The target, mitochondrial thioredoxin-dependent peroxide reductase, has this sequence: NGEFKEMSLADSRGKYLVLFFYPLDFTFVCPTEIIAFSDKANEFHDVNCDVVGVSVDSHFTHLAWINTPRKTGGLGHIHIPLLSDLNKQISKDYGVLLEGPGIALRGLFIIDPSGVVKHMSINDLPVGRCVEETLRLVKAFQFVETHGEVCPASWTPESPTIKPTPAGSKEYFEKVN

The starting design, a 68-residue minibinder, has this one: ELIVANLASKDEGDIYIIKKEGDFFKVYFVKKKEEIILTKEEFRKFVDEQLEKGNINFSALYFIFGLR

In silico complex, binder last:
Amino acid sequence: NGEFKEMSLADSRGKYLVLFFYPLDFTFVCPTEIIAFSDKANEFHDVNCDVVGVSVDSHFTHLAWINTPRKTGGLGHIHIPLLSDLNKQISKDYGVLLEGPGIALRGLFIIDPSGVVKHMSINDLPVGRCVEETLRLVKAFQFVETHGEVCPASWTPESPTIKPTPAGSKEYFEKVN
Amino acid sequence: ELIVANLASKDEGDIYIIKKEGDFFKVYFVKKKEEIILTKEEFRKFVDEQLEKGNINFSALYFIFGLR
């Protein structure tokens, strides 16, 4: 809604943003996701996209997790910032807070430079998200903006696109069918 | 407020904890055990200097802290 657009994107410097919530530090699925996003941080930056992870933990917990080796369940060195949502207001505003447990679901939001949410997904706690799919979506939205053509199902940067007119679209359908 | 932990790329591996307190920004250098307190304009300059050094993840601080 309009409220969390204003709160989260007050100073978007013309960049896309991937904002992903995770339940808690020092758990099992969460570090795999954060490490995966961190390992691809340069690829996101190459397409003008920032990546930020959010949990309800304090900055002290985030620091301790970063200082813990990956072999023992820590994050180790990471290339993305971790935002502390200790008062849970951000998680609540994005609609991912589980009020009873007081933790965030695995919500992921792709936000364009104008502050418009282009994609949101929410996974239940036991299943981590796919970094490659997130990057694919960012590229797809950017491609549409640049070329004025739309991306069909399962599009990758190497795939054809569709001219969004009745006459122009026939080129695509004849090619793939 | 918002806490950001980050490490410098390959030149200097420090972890930064950044807090906004009122109109000021506190940047704590975890490994150096030093803290600086910056106005908004000084903080924006600090972030820009980090970006020029190749610490590209600092770009997200514009979103996190609403810099222009």

The binder's second strand lies against a target helix bearing His59 and Leu63. Its second helix covers a patch where the target's hydrophobic Leu17, Val52 and Pro81 sit beside charged Arg13, Lys15 and Asp50. Every structure and change in binding described here is a computed prediction, not a measurement. Each step modifies the working design, the best so far, which is initially the starting design.

## Step 1: positions 5, 7, 60 and 67

The binder changes alanine 5 to methionine, leucine 7 to glutamate, alanine 60 to glycine and leucine 67 to methionine. Ala5 grazes target Leu82, Ala60 rests on target Asp50 and Pro81, and neither leucine has a steady partner.

These substitutions likely make a much looser binder. No reliable pose emerges, so explanations are tentative, but glycine may both weaken the helix and remove packing.

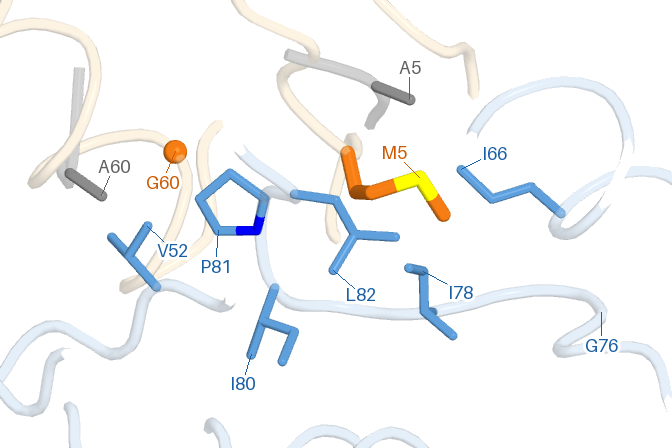
Alanine 60 to glycine and alanine 5 to methionine, overlaid on the earlier pose, with old side chains gray, new ones orange and target residues, including Val52, Pro81 and Leu82, blue. These views use one predicted model apiece and draw its polar contacts as dashes; only those that persist from model to model count as bonds in the text.

## Step 2: positions 15, 17 and 63

Isoleucine 15 goes to alanine, isoleucine 17 to methionine and phenylalanine 63 to methionine. The isoleucines touch target Leu63 and His59 respectively, and Phe63 touches target Lys15, Leu17 and Asp50.

Predicted binding suffers, and the binder cannot be placed with confidence. Smaller or more flexible side chains may loosen both contact patches at once.

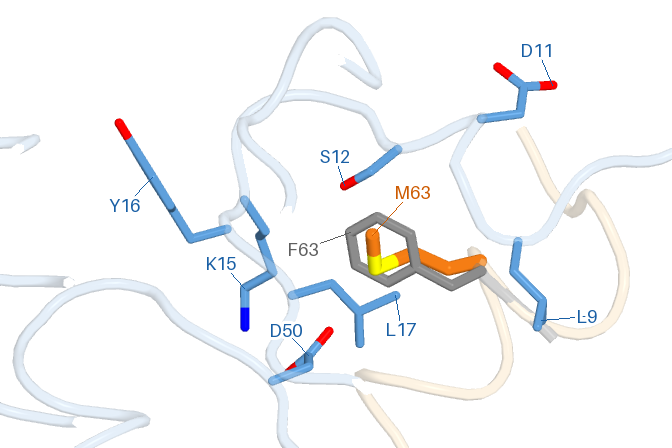
Phenylalanine 63 to methionine, near target Lys15, Leu17 and Asp50.

## Step 3: positions 4 and 68

Valine 4, which brushes target Leu82, goes to arginine. Arginine 68, against target Asp11, goes to leucine.

The variant performs far worse than the working design in prediction, with no dependable pose. One substitution puts charge near a hydrophobic residue and the other removes charge beside an acid, so either could be responsible.

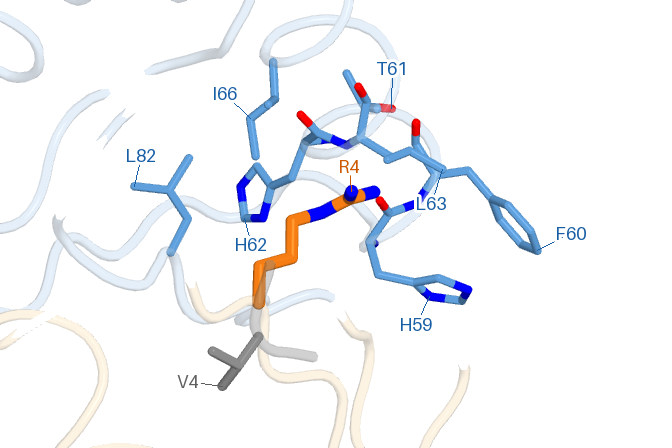
Valine 4 to arginine, overlaid on the earlier pose near target His59, His62 and Leu82.

## Step 4: positions 2 and 56

Leucine 2, just reaching target Ser84, goes to isoleucine. Isoleucine 56, lying on target Asn42 and His45, goes to proline.

The expected strength of binding shrinks, and the pose is uncertain. Proline restricts the backbone and may distort the helix, though its effect is not isolated.

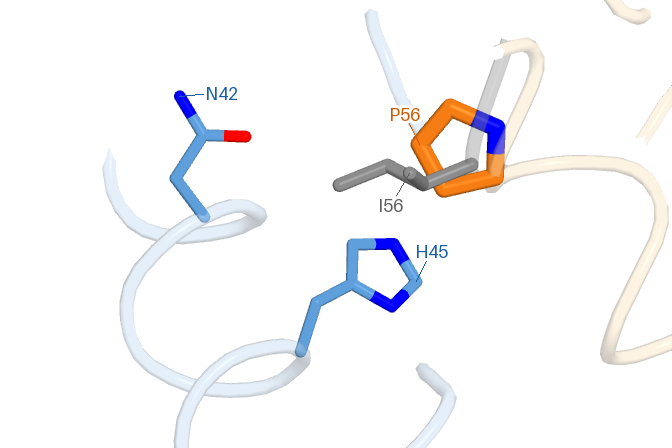
Isoleucine 56 to proline, beside target Asn42 and His45.

## Step 5: positions 19 and 64

Lysine 19 goes to threonine and isoleucine 64 to glycine. Lys19 leans on target His59, and Ile64 on target Val52 and Pro81.

The pair likely makes the binder far looser. No convincing pose is found, perhaps because glycine uncovers a hydrophobic patch while threonine shortens the reach toward the histidine.

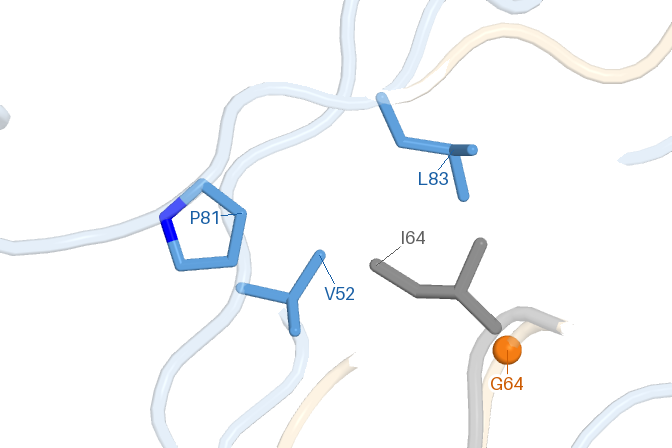
Isoleucine 64 to glycine, overlaid on the earlier pose near target Val52, Pro81 and Leu83.

## Step 6: positions 57, 59 and 64

Asparagine 57 goes to glutamine, serine 59 to proline and isoleucine 64 to leucine. Asn57 touches target His79, Ser59 hydrogen-bonds to target Lys15 and Asp50, and Ile64 covers target Val52 and Pro81.

Modelled binding suffers badly, leaving no trustworthy pose. Proline is a natural suspect, since it lacks both serine's hydroxyl and a backbone amide hydrogen.

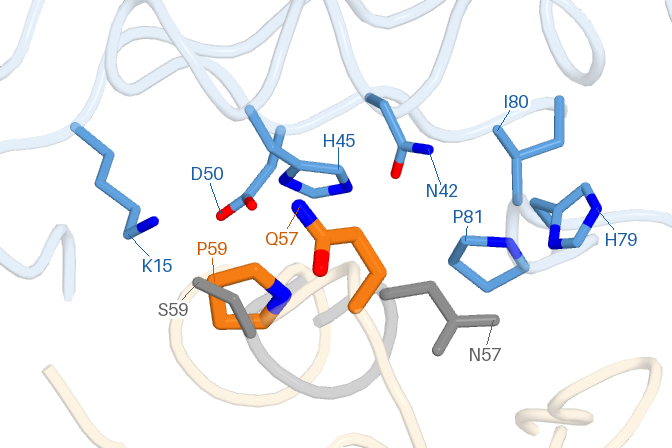
Asparagine 57 to glutamine and serine 59 to proline, overlaid on the earlier pose near target Lys15, Asp50 and His79.

## Step 7: positions 2, 19, 59 and 67

Leucine 2 goes to valine, lysine 19 to serine, serine 59 to threonine and leucine 67 to alanine. Leu2 grazes target Ser84, Lys19 meets target His59, Ser59 bonds to target Lys15 and Asp50, and Leu67 has no lasting contact.

This variant is predicted to perform far worse than the working design, and its placement is unresolved. Threonine keeps the hydroxyl, so its extra methyl or the three shortened side chains may be the problem.

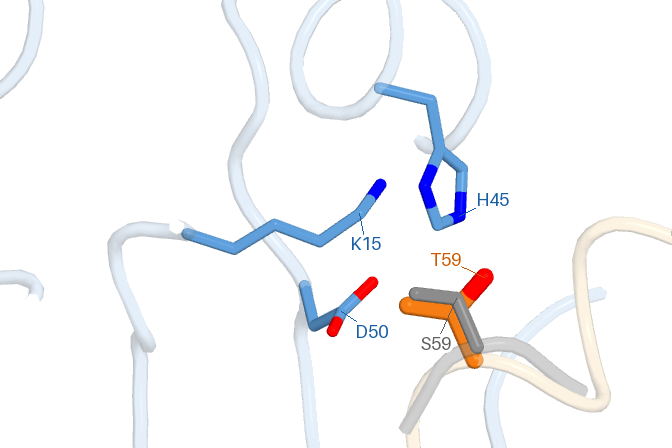
Serine 59 to threonine, overlaid on the earlier pose near target Lys15, His45 and Asp50.

## Step 8: positions 4, 9 and 60

Valine 4 goes to isoleucine, serine 9 to glutamate and alanine 60 to valine. Val4 skims target Leu82, Ser9 has no regular partner, and Ala60 sits on target Asp50 and Pro81.

The predicted strength of binding grows, and this becomes the working design. The pose shifts: Val60 nestles against target Asp50 and Val52, its backbone hydrogen-bonding to Asp50, while binder Ile64 leaves Val52 and Pro81. Ile4 lightly touches target residues 81 to 83, and Glu9 approaches target His77 and His79. Valine plausibly fills space that alanine leaves empty, but the three substitutions share the credit.

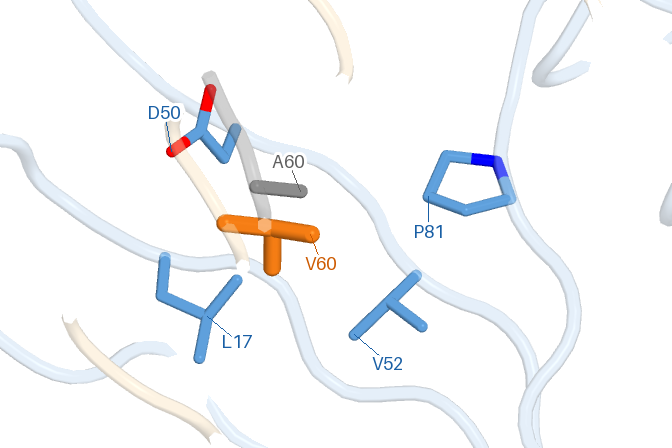
Alanine 60 to valine, among target Leu17, Asp50, Val52 and Pro81.

## Step 9: positions 56 and 59

Isoleucine 56, on target His45, goes to leucine. Serine 59, bonded to target Lys15 and Asp50, goes to aspartate.

Together they likely make a looser binder. Leu56 keeps the histidine contact. Asp59 forms a salt bridge with target Lys15 but sits close to target Asp50, and binder Val60 loses its backbone bond there. Repulsion between the acids probably outweighs the bridge.

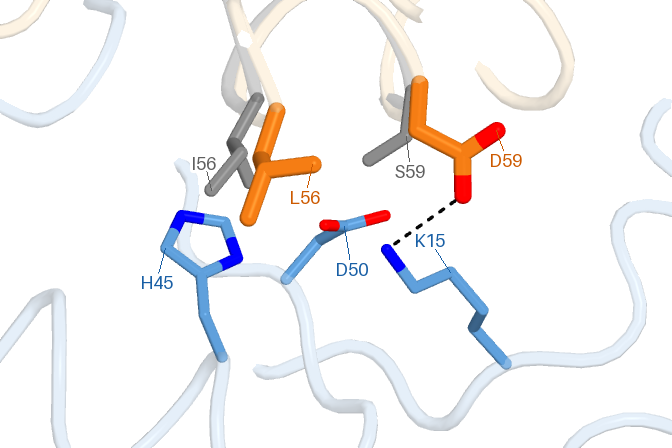
Serine 59 to aspartate and isoleucine 56 to leucine, with target Lys15, His45 and Asp50.

## Step 10: positions 15, 59 and 60

Isoleucine 15 goes to methionine, serine 59 to glycine and valine 60 to leucine. Ile15 contacts target Leu63, Ser59 bonds to target Lys15 and Asp50, and Val60 engages target Asp50 and Val52.

Computed binding suffers heavily, with no credible pose. Glycine gives up the hydroxyl's bonds, and leucine may be too long for valine's space.

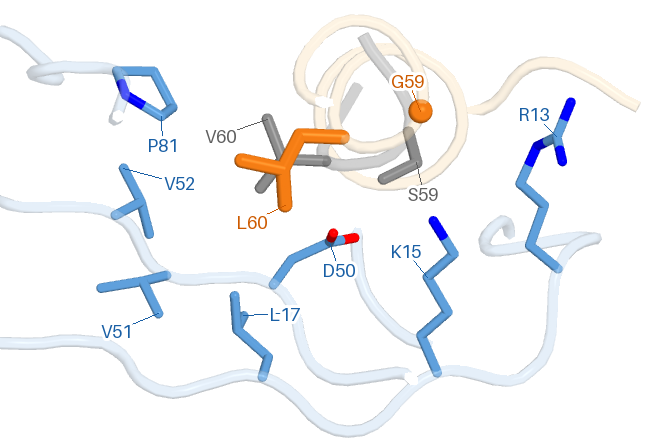
Valine 60 to leucine and serine 59 to glycine, near target Lys15, Asp50 and Val52.

## Step 11: positions 7 and 63

Leucine 7, now on target Pro81, goes to glutamine. Phenylalanine 63, on target Leu17 and Ile111, goes to arginine.

The variant performs better in prediction and replaces the working design. Gln7 lies against target His77 and hydrogen-bonds to the backbone of target Ile78. Arg63 keeps the Leu17 contact and bonds to the backbones of target Lys15 and Asp112, while the binder's first strand gains packing on target Pro81 and Leu83. Both new side chains seem to combine packing with bonds their predecessors cannot make.

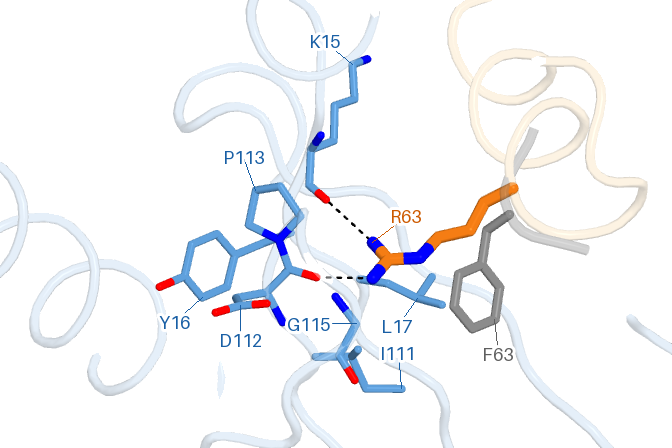
Phenylalanine 63 to arginine, with target Lys15, Leu17, Ile111 and Asp112.

## Step 12: positions 7, 9, 57 and 60

Glutamine 7 goes to aspartate, glutamate 9 to serine, asparagine 57 to threonine and valine 60 to arginine. Gln7 and Glu9 bond to the target loop from His77 to His79, Asn57 grazes target His45, His79 and Pro81, and Val60 holds target Asp50.

The modelled strength of binding shrinks sharply, and no pose is secure. Shorter side chains may miss the loop, and arginine may crowd position 60.

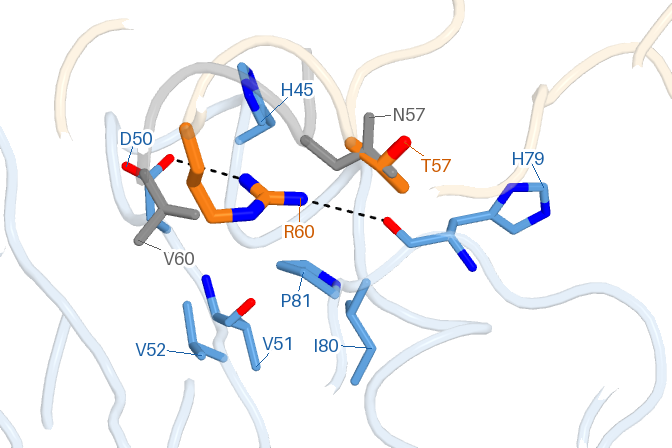
Valine 60 to arginine and asparagine 57 to threonine, near target Asp50, Val52 and Pro81.

## Step 13: positions 5, 10, 56 and 57

Alanine 5 goes to valine, lysine 10 to glycine, isoleucine 56 to lysine and asparagine 57 to glutamine. Ala5 pairs backbone to backbone with target Leu82, and Ile56 rests on target His45. Lys10 brushes target His77, and Asn57 target His45, His79 and Pro81.

These substitutions likely make a tighter binder, and all are carried forward. Val5 keeps the pairing and adds packing on target His59 and His62. Lys56 stays on His45, Gln57 remains peripheral, Gly10 has no stable contact, and binder Ser59 gains bonds to target Arg13. Valine's extra packing and preference for strands offer a plausible, though not isolated, explanation.

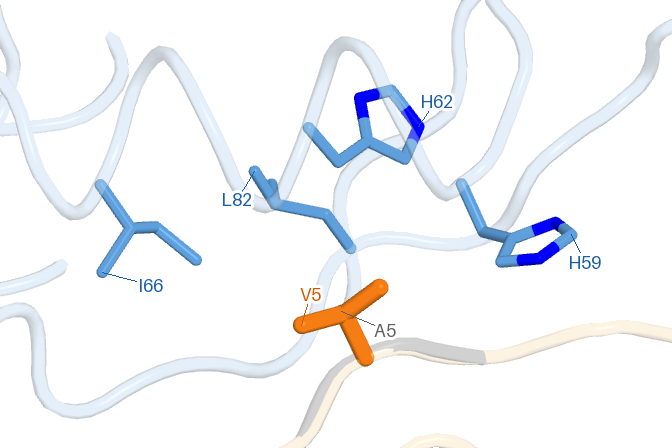
Alanine 5 to valine, with target His59, His62, Ile66 and Leu82.

## Step 14: positions 6 and 36

Asparagine 6, on target Pro81, goes to isoleucine. Isoleucine 36, with no steady target contact, goes to lysine.

Predicted binding is essentially unaffected, and the working design stays. Ile6 still touches Pro81 and Lys36 finds no partner, so the interface seems to gain nothing.

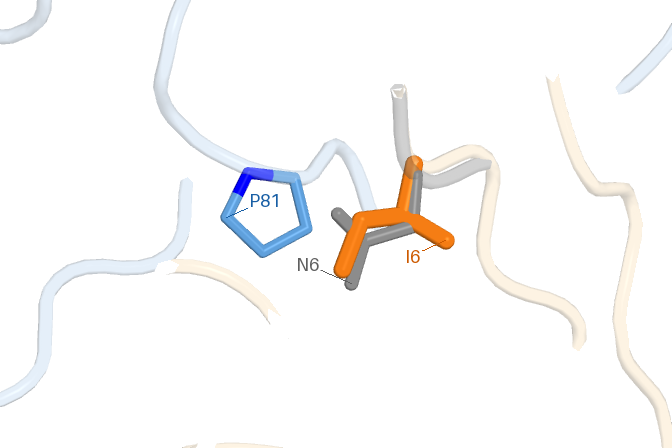
Asparagine 6 to isoleucine, against target Pro81.

## Step 15: positions 5, 8, 56 and 63

Valine 5 goes to leucine, alanine 8 to arginine, lysine 56 to glutamate and arginine 63 to phenylalanine. Val5 meets target His59, His62 and Leu82, Ala8 skims target His77, and Lys56 touches target His45. Arg63 bonds to the backbones of target Leu9, Lys15 and Asp112.

The variant is expected to perform far worse than the working design. The pose shifts, with binder Ile3 now pairing with target Leu82 and Leu5 moving to target Ile66 and Ile78. Arg8 finds no partner, and Phe63 packs without arginine's bonds. These disruptions probably outweigh Glu56's new salt bridge to target Lys15.

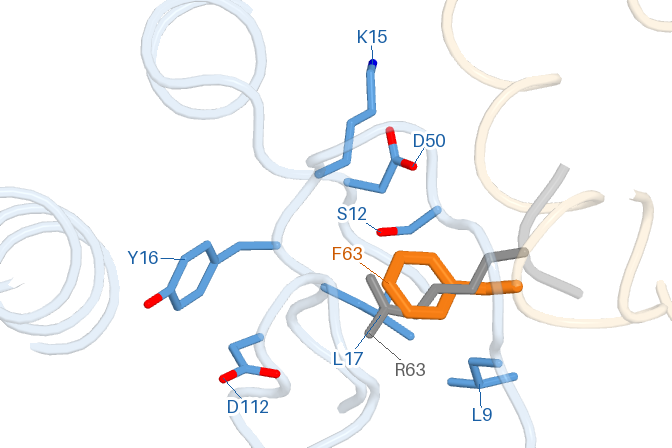
Arginine 63 to phenylalanine, near target Leu9, Lys15, Leu17 and Asp112.

## Step 16: positions 6, 8 and 52

Asparagine 6 goes to isoleucine, alanine 8 to leucine and glutamate 52 to lysine. Asn6 touches target Pro81, Ala8 grazes target His77, and Glu52 has no steady contact.

The computed strength of binding shrinks. Ile6 and Leu8 both reach target Pro81 and Lys52 stays free, but the strand slips two residues, pairing binder Val5 with target Ser84. Since Ile6 appears harmless in step 14, Leu8 may be what favors the displaced alignment.

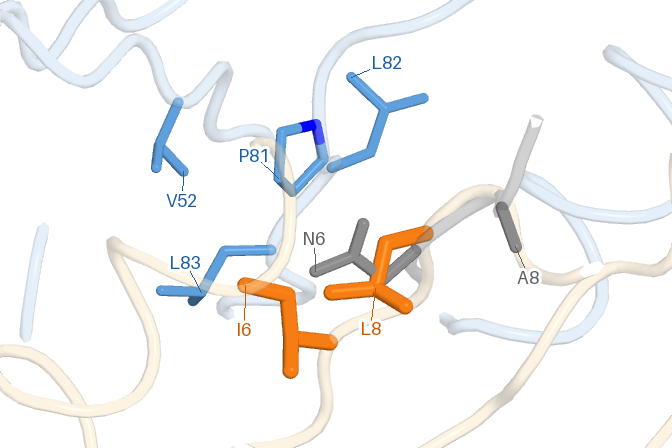
Asparagine 6 to isoleucine and alanine 8 to leucine, with the old binder overlaid on the new pose, near target Pro81 and Leu83.

## Step 17: positions 5 and 9

Valine 5, against target His59 and His62, goes to isoleucine. Glutamate 9, bonded to target His77 and His79, goes to lysine.

The pair likely makes the binder looser. Ile5 keeps valine's contacts and adds target Leu63 and Ile66, whereas Lys9 abandons the histidines and only brushes target Asn42. The lost bonds are the likelier cause, though crowding by isoleucine remains possible.

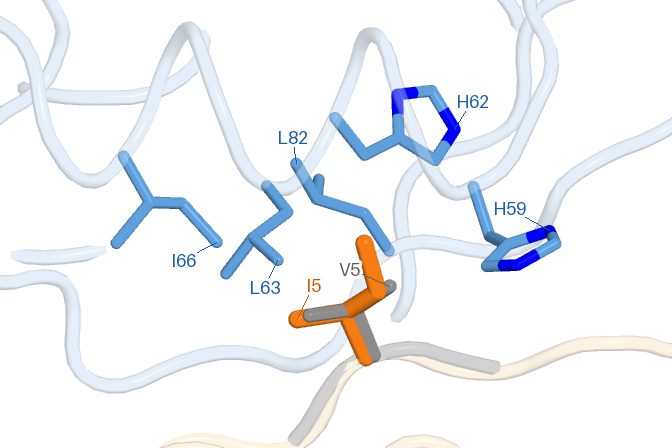
Valine 5 to isoleucine, with target His59, His62, Leu63 and Ile66.

## Step 18: positions 3, 7 and 9

Isoleucine 3 goes to arginine, glutamine 7 to leucine and glutamate 9 to asparagine. Ile3 lies on target His59 and pairs with target Ser84. Gln7 touches target Ile66 and bonds to target His77, while Glu9 bonds to both His77 and His79.

Predicted binding suffers greatly. Arg3 makes only glancing contacts, Leu7 moves to target Pro81, and Asn9 keeps only His77. Binder Ile4 takes over the Ser84 pairing, suggesting that the strand has lost the anchors that keep it aligned.

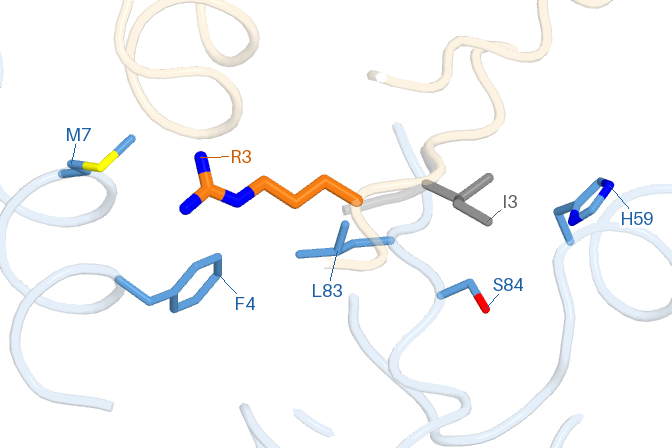
Isoleucine 3 to arginine, near target Phe4, Met7, His59, Leu83 and Ser84.

## What the predictions favor

The best design overall comes from step 13 and includes the substitutions of steps 8 and 11. It has a confidently modelled interface and is predicted to bind far better than the starting design.

Its sequence is: ELIIVNQAEGDEGDIYIIKKEGDFFKVYFVKKKEEIILTKEEFRKFVDEQLEKGNKQFSVLYRIFGLR

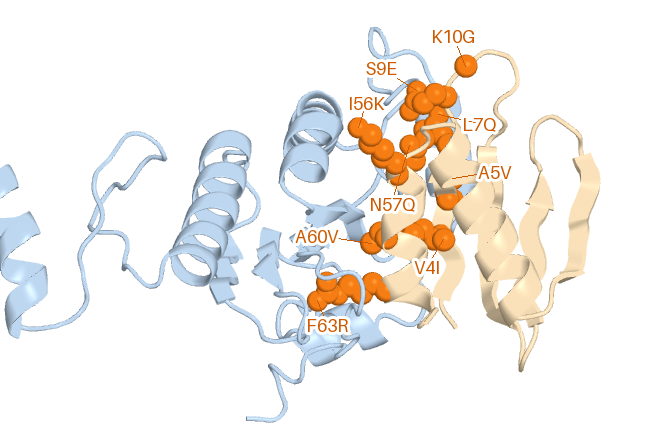
The final complex, with the target pale blue, the binder pale orange and side chains that differ from the start as orange spheres.

The predictions favor a first strand whose positions 3 and 5 pair with the backbone of target Ser84 and Leu82. Hydrophobic side chains at binder positions 2 to 5 cover target Leu83, Pro81, His59 and His62, supported by binder Ile15, Ile17 and Val30 on the target helix. Long polar residues, Gln7 and Glu9, suit the target's His77 and His79 loop.

On the binder's second helix, the preference is for a small hydroxyl at 59 beside target Asp50 and Arg13, a compact valine at 60 against target Val52, and an arginine at 63 that packs on target Leu17 while bonding to nearby backbone.

The predictions discourage glycine or proline at this helix's contact positions, an acid at 59, long side chains at 60, lysine at 9 and anything that shifts the strand pairing. Because the substitutions always come in groups, each single-position preference remains an inference.